The target is a MutT protein from Bacillales, annotated as a DNA mismatch repair protein, and the sequence here may be just one domain of it. The binder is an 80-residue minibinder.

Target sequence: MLKYTLCFIRKGSKLLLLNRTKSPNMGLWNGVGGKIEENETPIEGILREAWEETGIALDTVIHAGNVTWKSDQANSGMYLFLADLPEGVETQTPLSTREGILEWKEIDWILHPDNKGIVDNIPIYLAKILNGQIDLEYKFTYKEDIMVRYEIVKLDNQKDLVKI

Starting binder sequence: MPPTIYVVKAFKSAKEAKEYVERIAKKRNKSVEEAIRLLEEAAKKGLEVVAFPLYDPEKEKLLSVMIYVDGKRYRFVNKD

The site centres on a target helix bearing Ile43, Glu44, Leu47, Arg48, Trp51 and Glu52. Around it lie a loop with Glu37, Asn39 and Glu40, the stretch from Ala57 to His63, and Leu161 and Val162 near the chain's end. The binder meets this surface with four strands and its N-terminal loop. All structures and binding effects described here are computed, not measured.

Do T4V and A10G together cost the starting binder anything? Yes, binding is predicted to weaken. The binder's Thr4 makes a backbone hydrogen bond with target His63, whereas Val4 rests against target Gln158. On the first strand, Ala10 touches target Ala57, but glycine has no methyl group and only grazes that loop. The binder also loses Tyr6's backbone bond to target Val61 and Met66's contact with target Leu47, though its Leu54 reaches target Ile43. Either mutation could be responsible, and we keep the starting design.

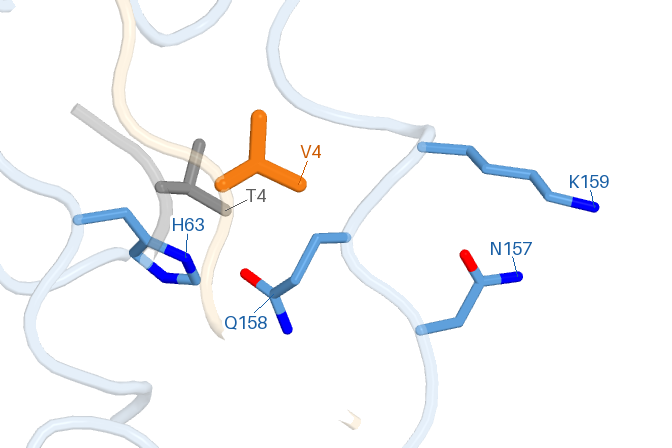
T4V is shown near target His63, Asn157 and Gln158, with the old side chain gray, the new one orange and the target's residues blue. The close-ups each come from a single predicted structure, whose polar contacts are dashed; the text counts only contacts that most of the models share.

Relative to the starting design, would V8E with V50P be expected to raise or lower binding? Lower it sharply, and the mutant has no reliable bound structure. The binder's Val8 ordinarily sits against target Leu47 and Asp59, so glutamate would put a negative charge between a greasy side chain and another acid. Its Val50 lies against target Trp51, and proline, lacking a backbone NH, could disrupt the strand there. Either might be enough.

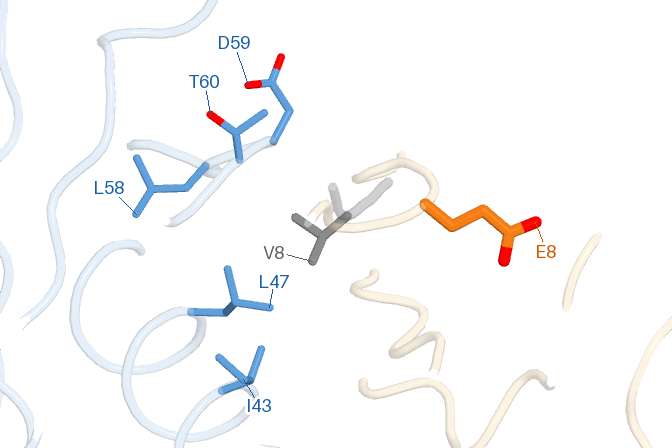
V8E is shown with target Ile43, Leu47, Leu58 and Asp59.

Say we put V8L and R73I into the binder: does the model give a gain, a loss or no real change? A large loss, again with no dependable placement on the target. The binder's Arg73 forms salt bridges with target Glu37 and Glu52, which isoleucine cannot do. Leucine keeps position 8 hydrophobic, but branches farther from the backbone than valine and may fit differently. We cannot separate the two effects.

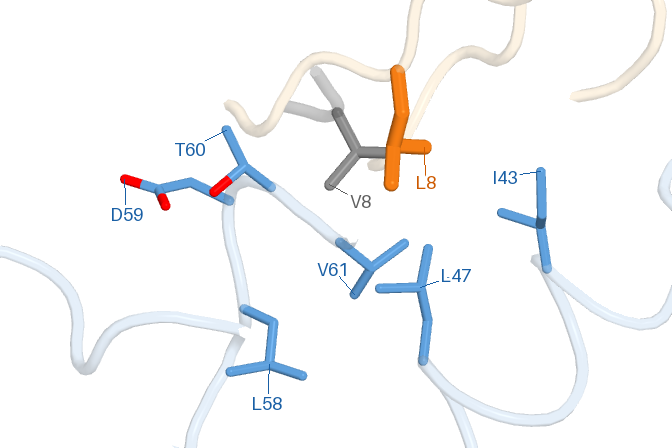
V8L is shown with target Ile43, Leu47, Asp59 and Val61.

Would you rate V8I with P53V as positive, negative or null for predicted affinity? Positive. The binder's Ile8 keeps valine's contacts with target Leu47 and Asp59 and extends to target Val61, while its Met66 gains contact with target Glu44. Isoleucine adds a carbon but retains the branch next to the backbone that suits a strand. Binder position 53 has no lasting target contact before or after, although removing a proline may steady the second strand. The gain comes despite the loss of backbone hydrogen bonds to target Asp59, Val61 and His63. Both mutations carry forward into the best design so far.

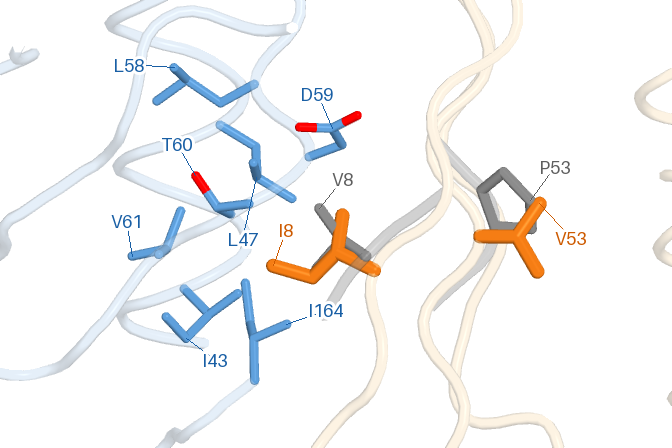
V8I and P53V are shown with target Ile43, Leu47, Asp59 and Val61.

With K12R and F52Y, would the binder be expected to hold the target more firmly? No, far less firmly. The binder's Phe52 nestles among target Leu47, Trp51 and Ala57. Tyr52 keeps the leucine and alanine but loses the tryptophan, which the binder's new Arg12 now leans on. Binder Arg73 also trades its salt bridge with target Glu52 for one with target Glu40. A hydroxyl may be awkward in this nonpolar patch, though Arg12 could share the blame.

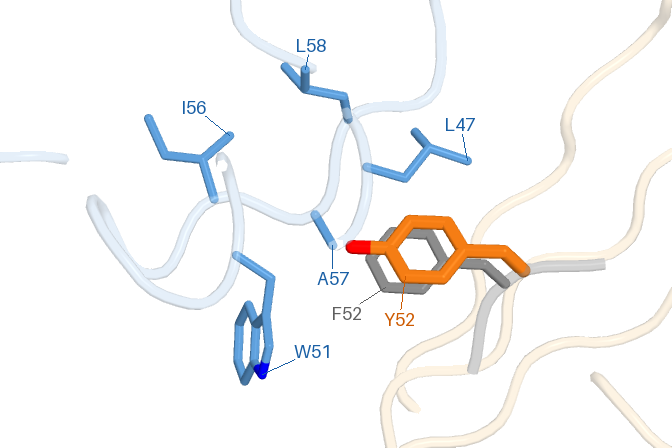
F52Y is shown with target Leu47, Trp51 and Ala57.

What is the expected binding outcome of M1S with R75K? Probably unchanged binding. Neither methionine nor serine at the binder's first position stays in touch with the target. Its Lys75 reproduces what Arg75 does, hydrogen bonding to the backbone of target Asn39 and forming a salt bridge as it lies against target Glu44. Either long, positive side chain seems to serve, and the best design so far keeps Met1 and Arg75.

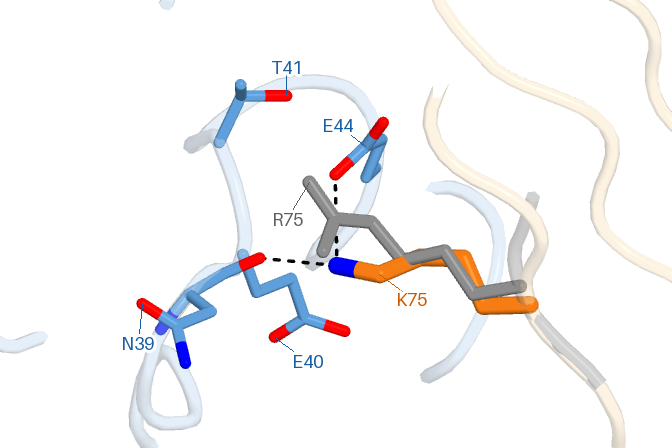
R75K is shown with target Asn39, Glu40 and Glu44.

Do T4Y and Y6H cost us anything? No, predicted binding holds about level. In the best design so far, the binder's Thr4 and Tyr6 only skim the target's C-terminal end. In the mutant, Tyr4 settles on target Val162 and His6 on target Ile43. These contacts at the edge of the site bring no clear benefit, and neither mutation is kept.

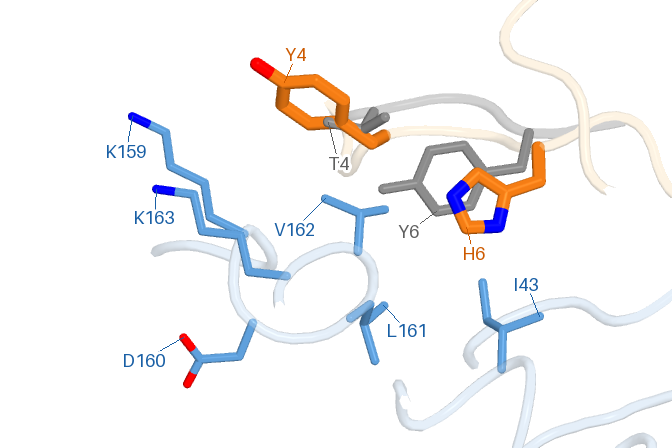
T4Y and Y6H are shown with target Ile43, Leu161 and Val162.

Against the best design so far, would I8R with L54V be expected to raise or lower binding? Lower it greatly. The binder shifts on the target, and its Arg8 makes a salt bridge with target Asp59 and hydrogen bonds to the backbone of target Leu58 and Asp59. It still touches target Leu47 but gives up target Val61. Meanwhile, the binder's shorter Val54 hardly reaches target Ile43 and Leu47, both of which Leu54 covers. The new polar bonds apparently cannot make up for the lost hydrophobic fit.

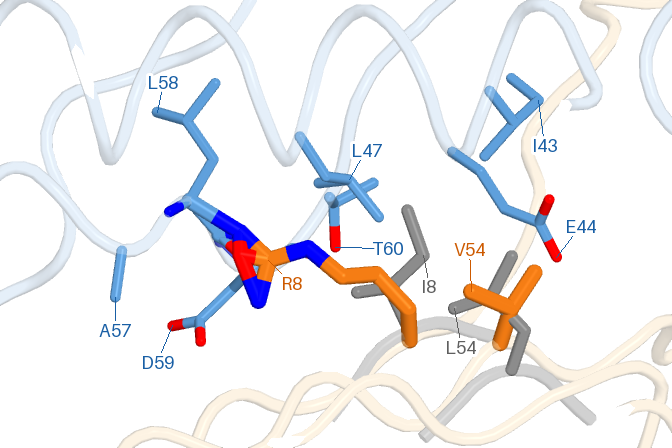
I8R and L54V are shown with target Ile43, Leu47, Leu58 and Asp59.

Suppose we introduce K59E and S64T: is the prediction a gain, a loss or no real change? A gain. The binder's Ser64 hydrogen bonds to target Glu44, and Thr64 keeps that bond while also pressing against the glutamate, as binder Arg75 eases off it but retains its salt bridge. Threonine's extra methyl and its preference for strands are plausible reasons. Binder position 59 makes no persistent target contact, but an indirect effect of its charge reversal cannot be excluded. Both mutations join the best design so far.

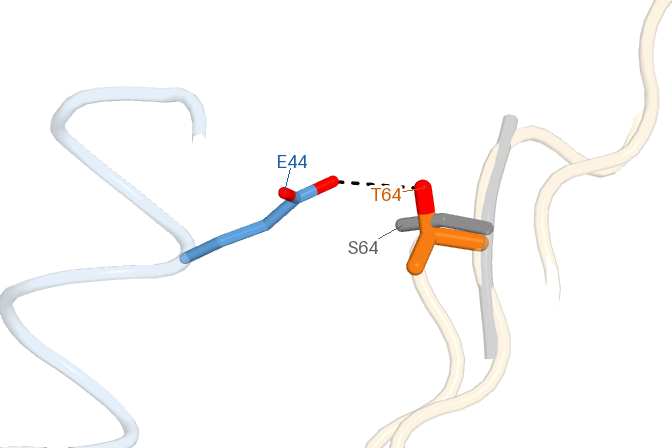
S64T is shown beside target Glu44.

Is V50P with T64S positive, negative or null for modelled affinity? Strongly negative, with no trustworthy complex to inspect. T64S only restores the serine with which earlier designs dock well, whereas V50P also appears in the previous severe loss with V8E. Suspicion therefore falls on the proline, which probably distorts the binder strand that presents Val50 and Phe52 to target Trp51.

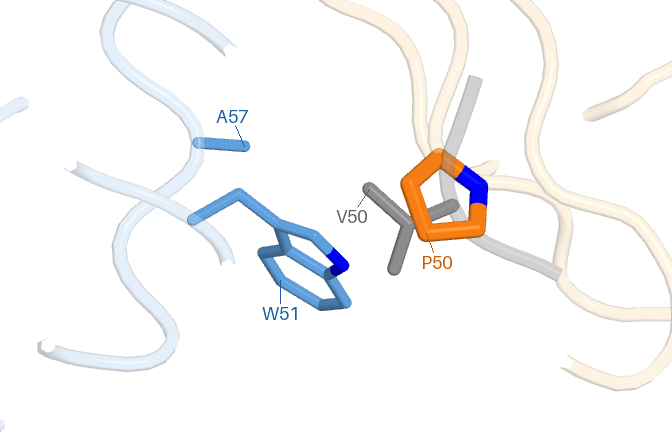
V50P is shown with target Trp51 and Ala57.

Given T4G and Y6P, would the binder be predicted to grip more firmly? Yes, more firmly. The binder's Tyr6 touches target Ile43 and Ile164, and Pro6 keeps only Ile43. Its Gly4, like the threonine it replaces, just brushes the target near Val162. The contacts do not explain the gain. This proline sits in a loop, so it may help set a useful backbone shape without interrupting a strand. The best design so far now includes both mutations.

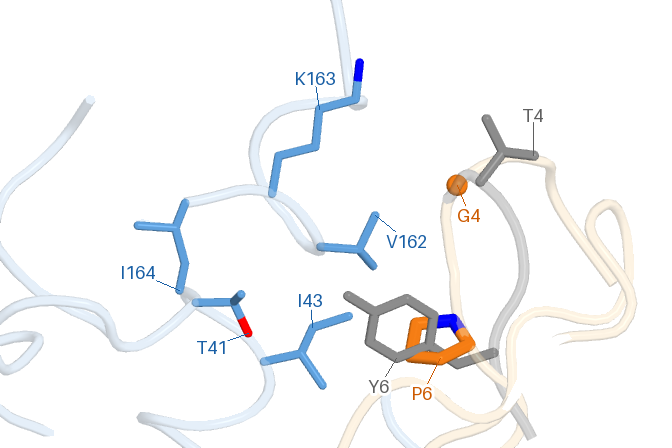
Y6P and T4G are shown with target Ile43, Val162 and Ile164.

What should we expect of A10L with M66Y? Probably much weaker binding, as the model finds no convincing way to seat this mutant. The binder's small Ala10 meets target Ala57, and its flexible Met66 lies along target Glu44, Leu47 and Arg48. Both replacements are bulkier, and tyrosine's ring cannot bend as methionine does. Crowding at either position is a reasonable guess.

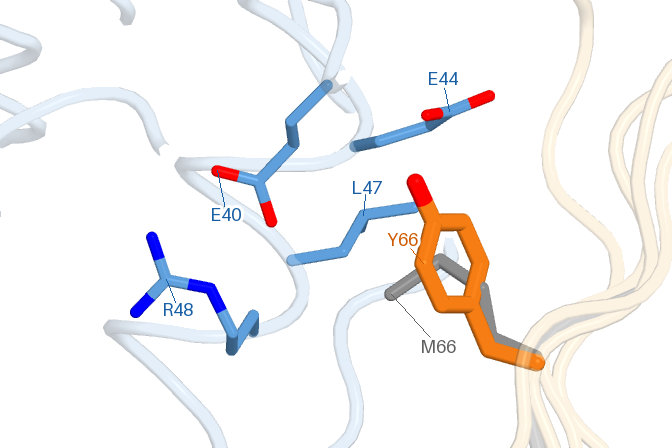
M66Y is shown laid onto the earlier design's pose, with target Glu40, Glu44, Leu47 and Arg48.

Is there a cost to A10G with F52Q? Yes, a large predicted loss. The binder's Gly10 lets go of target Ala57. Its Gln52 still touches target Leu47 and Ala57 and adds a hydrogen bond to the backbone of target Leu58, but loses target Trp51. Binder Tyr68 also parts from target Glu52. As with F52Y, a more polar residue 52 goes with losing the tryptophan, although A10G, now seen in two weaker mutants, may contribute too.

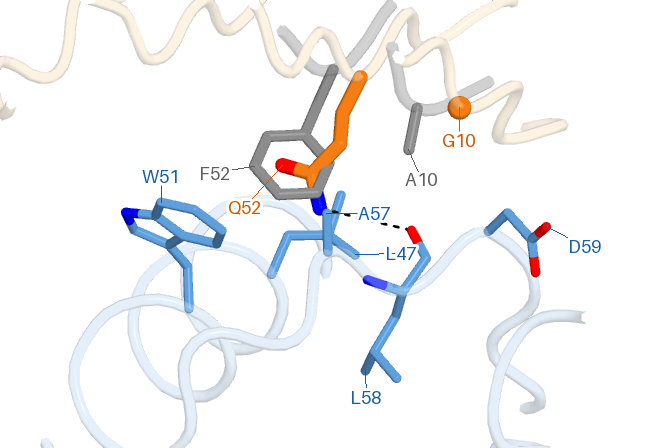
F52Q and A10G are shown with target Leu47, Trp51, Ala57 and Leu58.

Would L54I with M66L be expected to raise or lower binding relative to the best design so far? Lower it, most likely. The binder's Ile54 keeps target Leu47 but loses Leu54's contact with target Glu44. Its Leu66 keeps target Glu44 but loses methionine's reach to target Leu47 and Arg48. Both swaps stay hydrophobic, which suggests that length and shape matter along this helix as well.

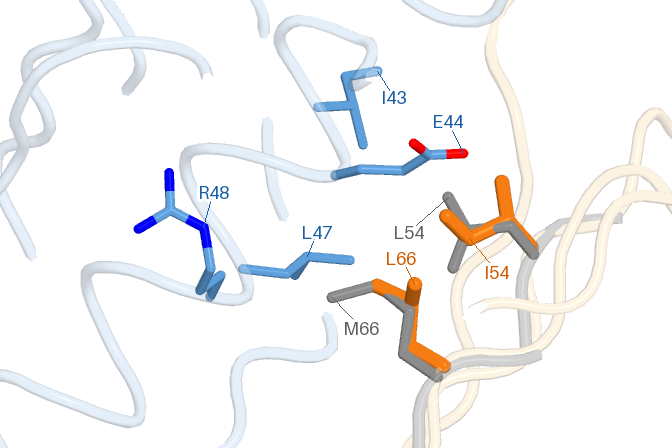
M66L and L54I are shown with target Ile43, Glu44, Leu47 and Arg48.

Say we make M66E and Y68F: gain, loss or no real change in computed binding? A heavy loss. The binder's Glu66 abandons methionine's contacts on the helix and ends up near target Glu40, a like charge. Its Phe68 lies against target Arg48 and Trp51, but lacks the hydroxyl with which Tyr68 bonds to target Glu52. Binder Leu54 also comes off target Leu47, and binder Arg73 switches from target Glu52 to Glu40. Repulsion and the missing hydrogen bond may both matter.

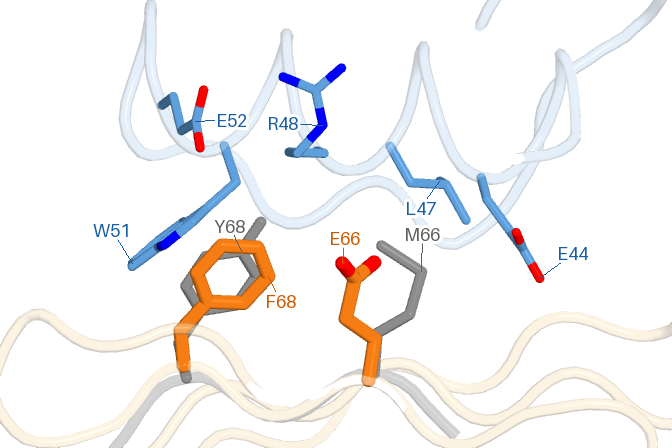
Y68F and M66E are shown with target Glu44, Leu47, Arg48, Trp51 and Glu52.

How would you rate G4F with Y68E for predicted affinity: positive, negative or null? Negative, most likely. The binder's Phe4 gains contact with target Val162. Its Glu68 hydrogen bonds to target Trp51, but gives up the tyrosine ring's packing there and the bond to target Glu52. Since an aromatic at position 4 is tolerated in the earlier T4Y mutant, losing Tyr68 is the likelier cause, though it is not isolated.

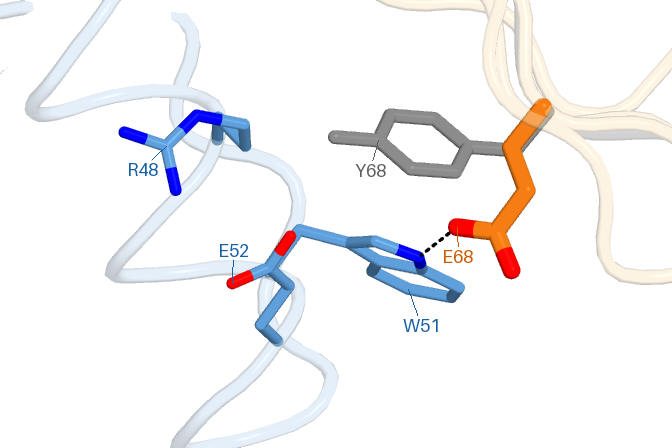
Y68E is shown with target Arg48, Trp51 and Glu52.

The best design overall carries T4G, Y6P, V8I, P53V, K59E and S64T. It is predicted to bind far better than the starting design, and its interface is modelled with confidence.

Final binder sequence: MPPGIPVIKAFKSAKEAKEYVERIAKKRNKSVEEAIRLLEEAAKKGLEVVAFVLYDPEEEKLLTVMIYVDGKRYRFVNKD

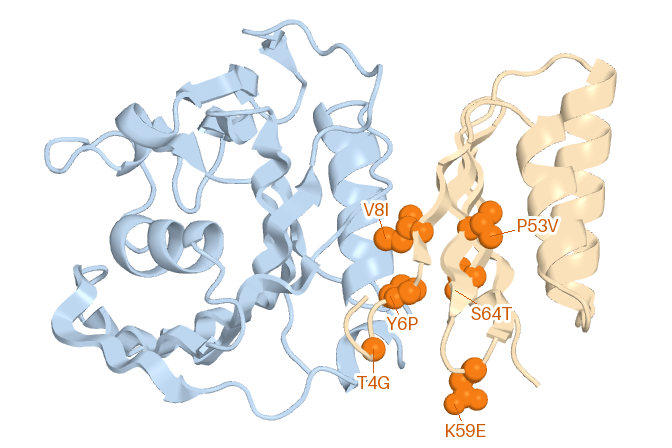
The whole final complex is shown with the target pale blue, the binder pale orange and the side chains that differ from the start as orange spheres.

What does this target want from a binder? Because the mutations come in pairs, preferences at single positions are inferences, but the predictions favor a closely fitted hydrophobic surface over target Leu47, Trp51 and Ala57. On the binder, that means isoleucine at 8, a small alanine at 10, valine at 50, phenylalanine at 52, leucine at 54 and a long, flexible methionine at 66. The binder's N-terminal loop tolerates more variety, with Ile5 and Pro6 covering target Ile43.

Around that core, the predictions favor partners for the target's acids: binder Thr64 and a positive residue at 75 for target Glu44, binder Tyr68 for target Trp51 and Glu52, and binder Arg73 for target Glu37 and Glu52. They disfavor proline at binder position 50, charge at 8 or 66, polar groups at 52, and either shrinking or enlarging Ala10. Even swaps between similar hydrophobic residues deserve caution, and new hydrogen bonds do not appear to repay lost packing in the core.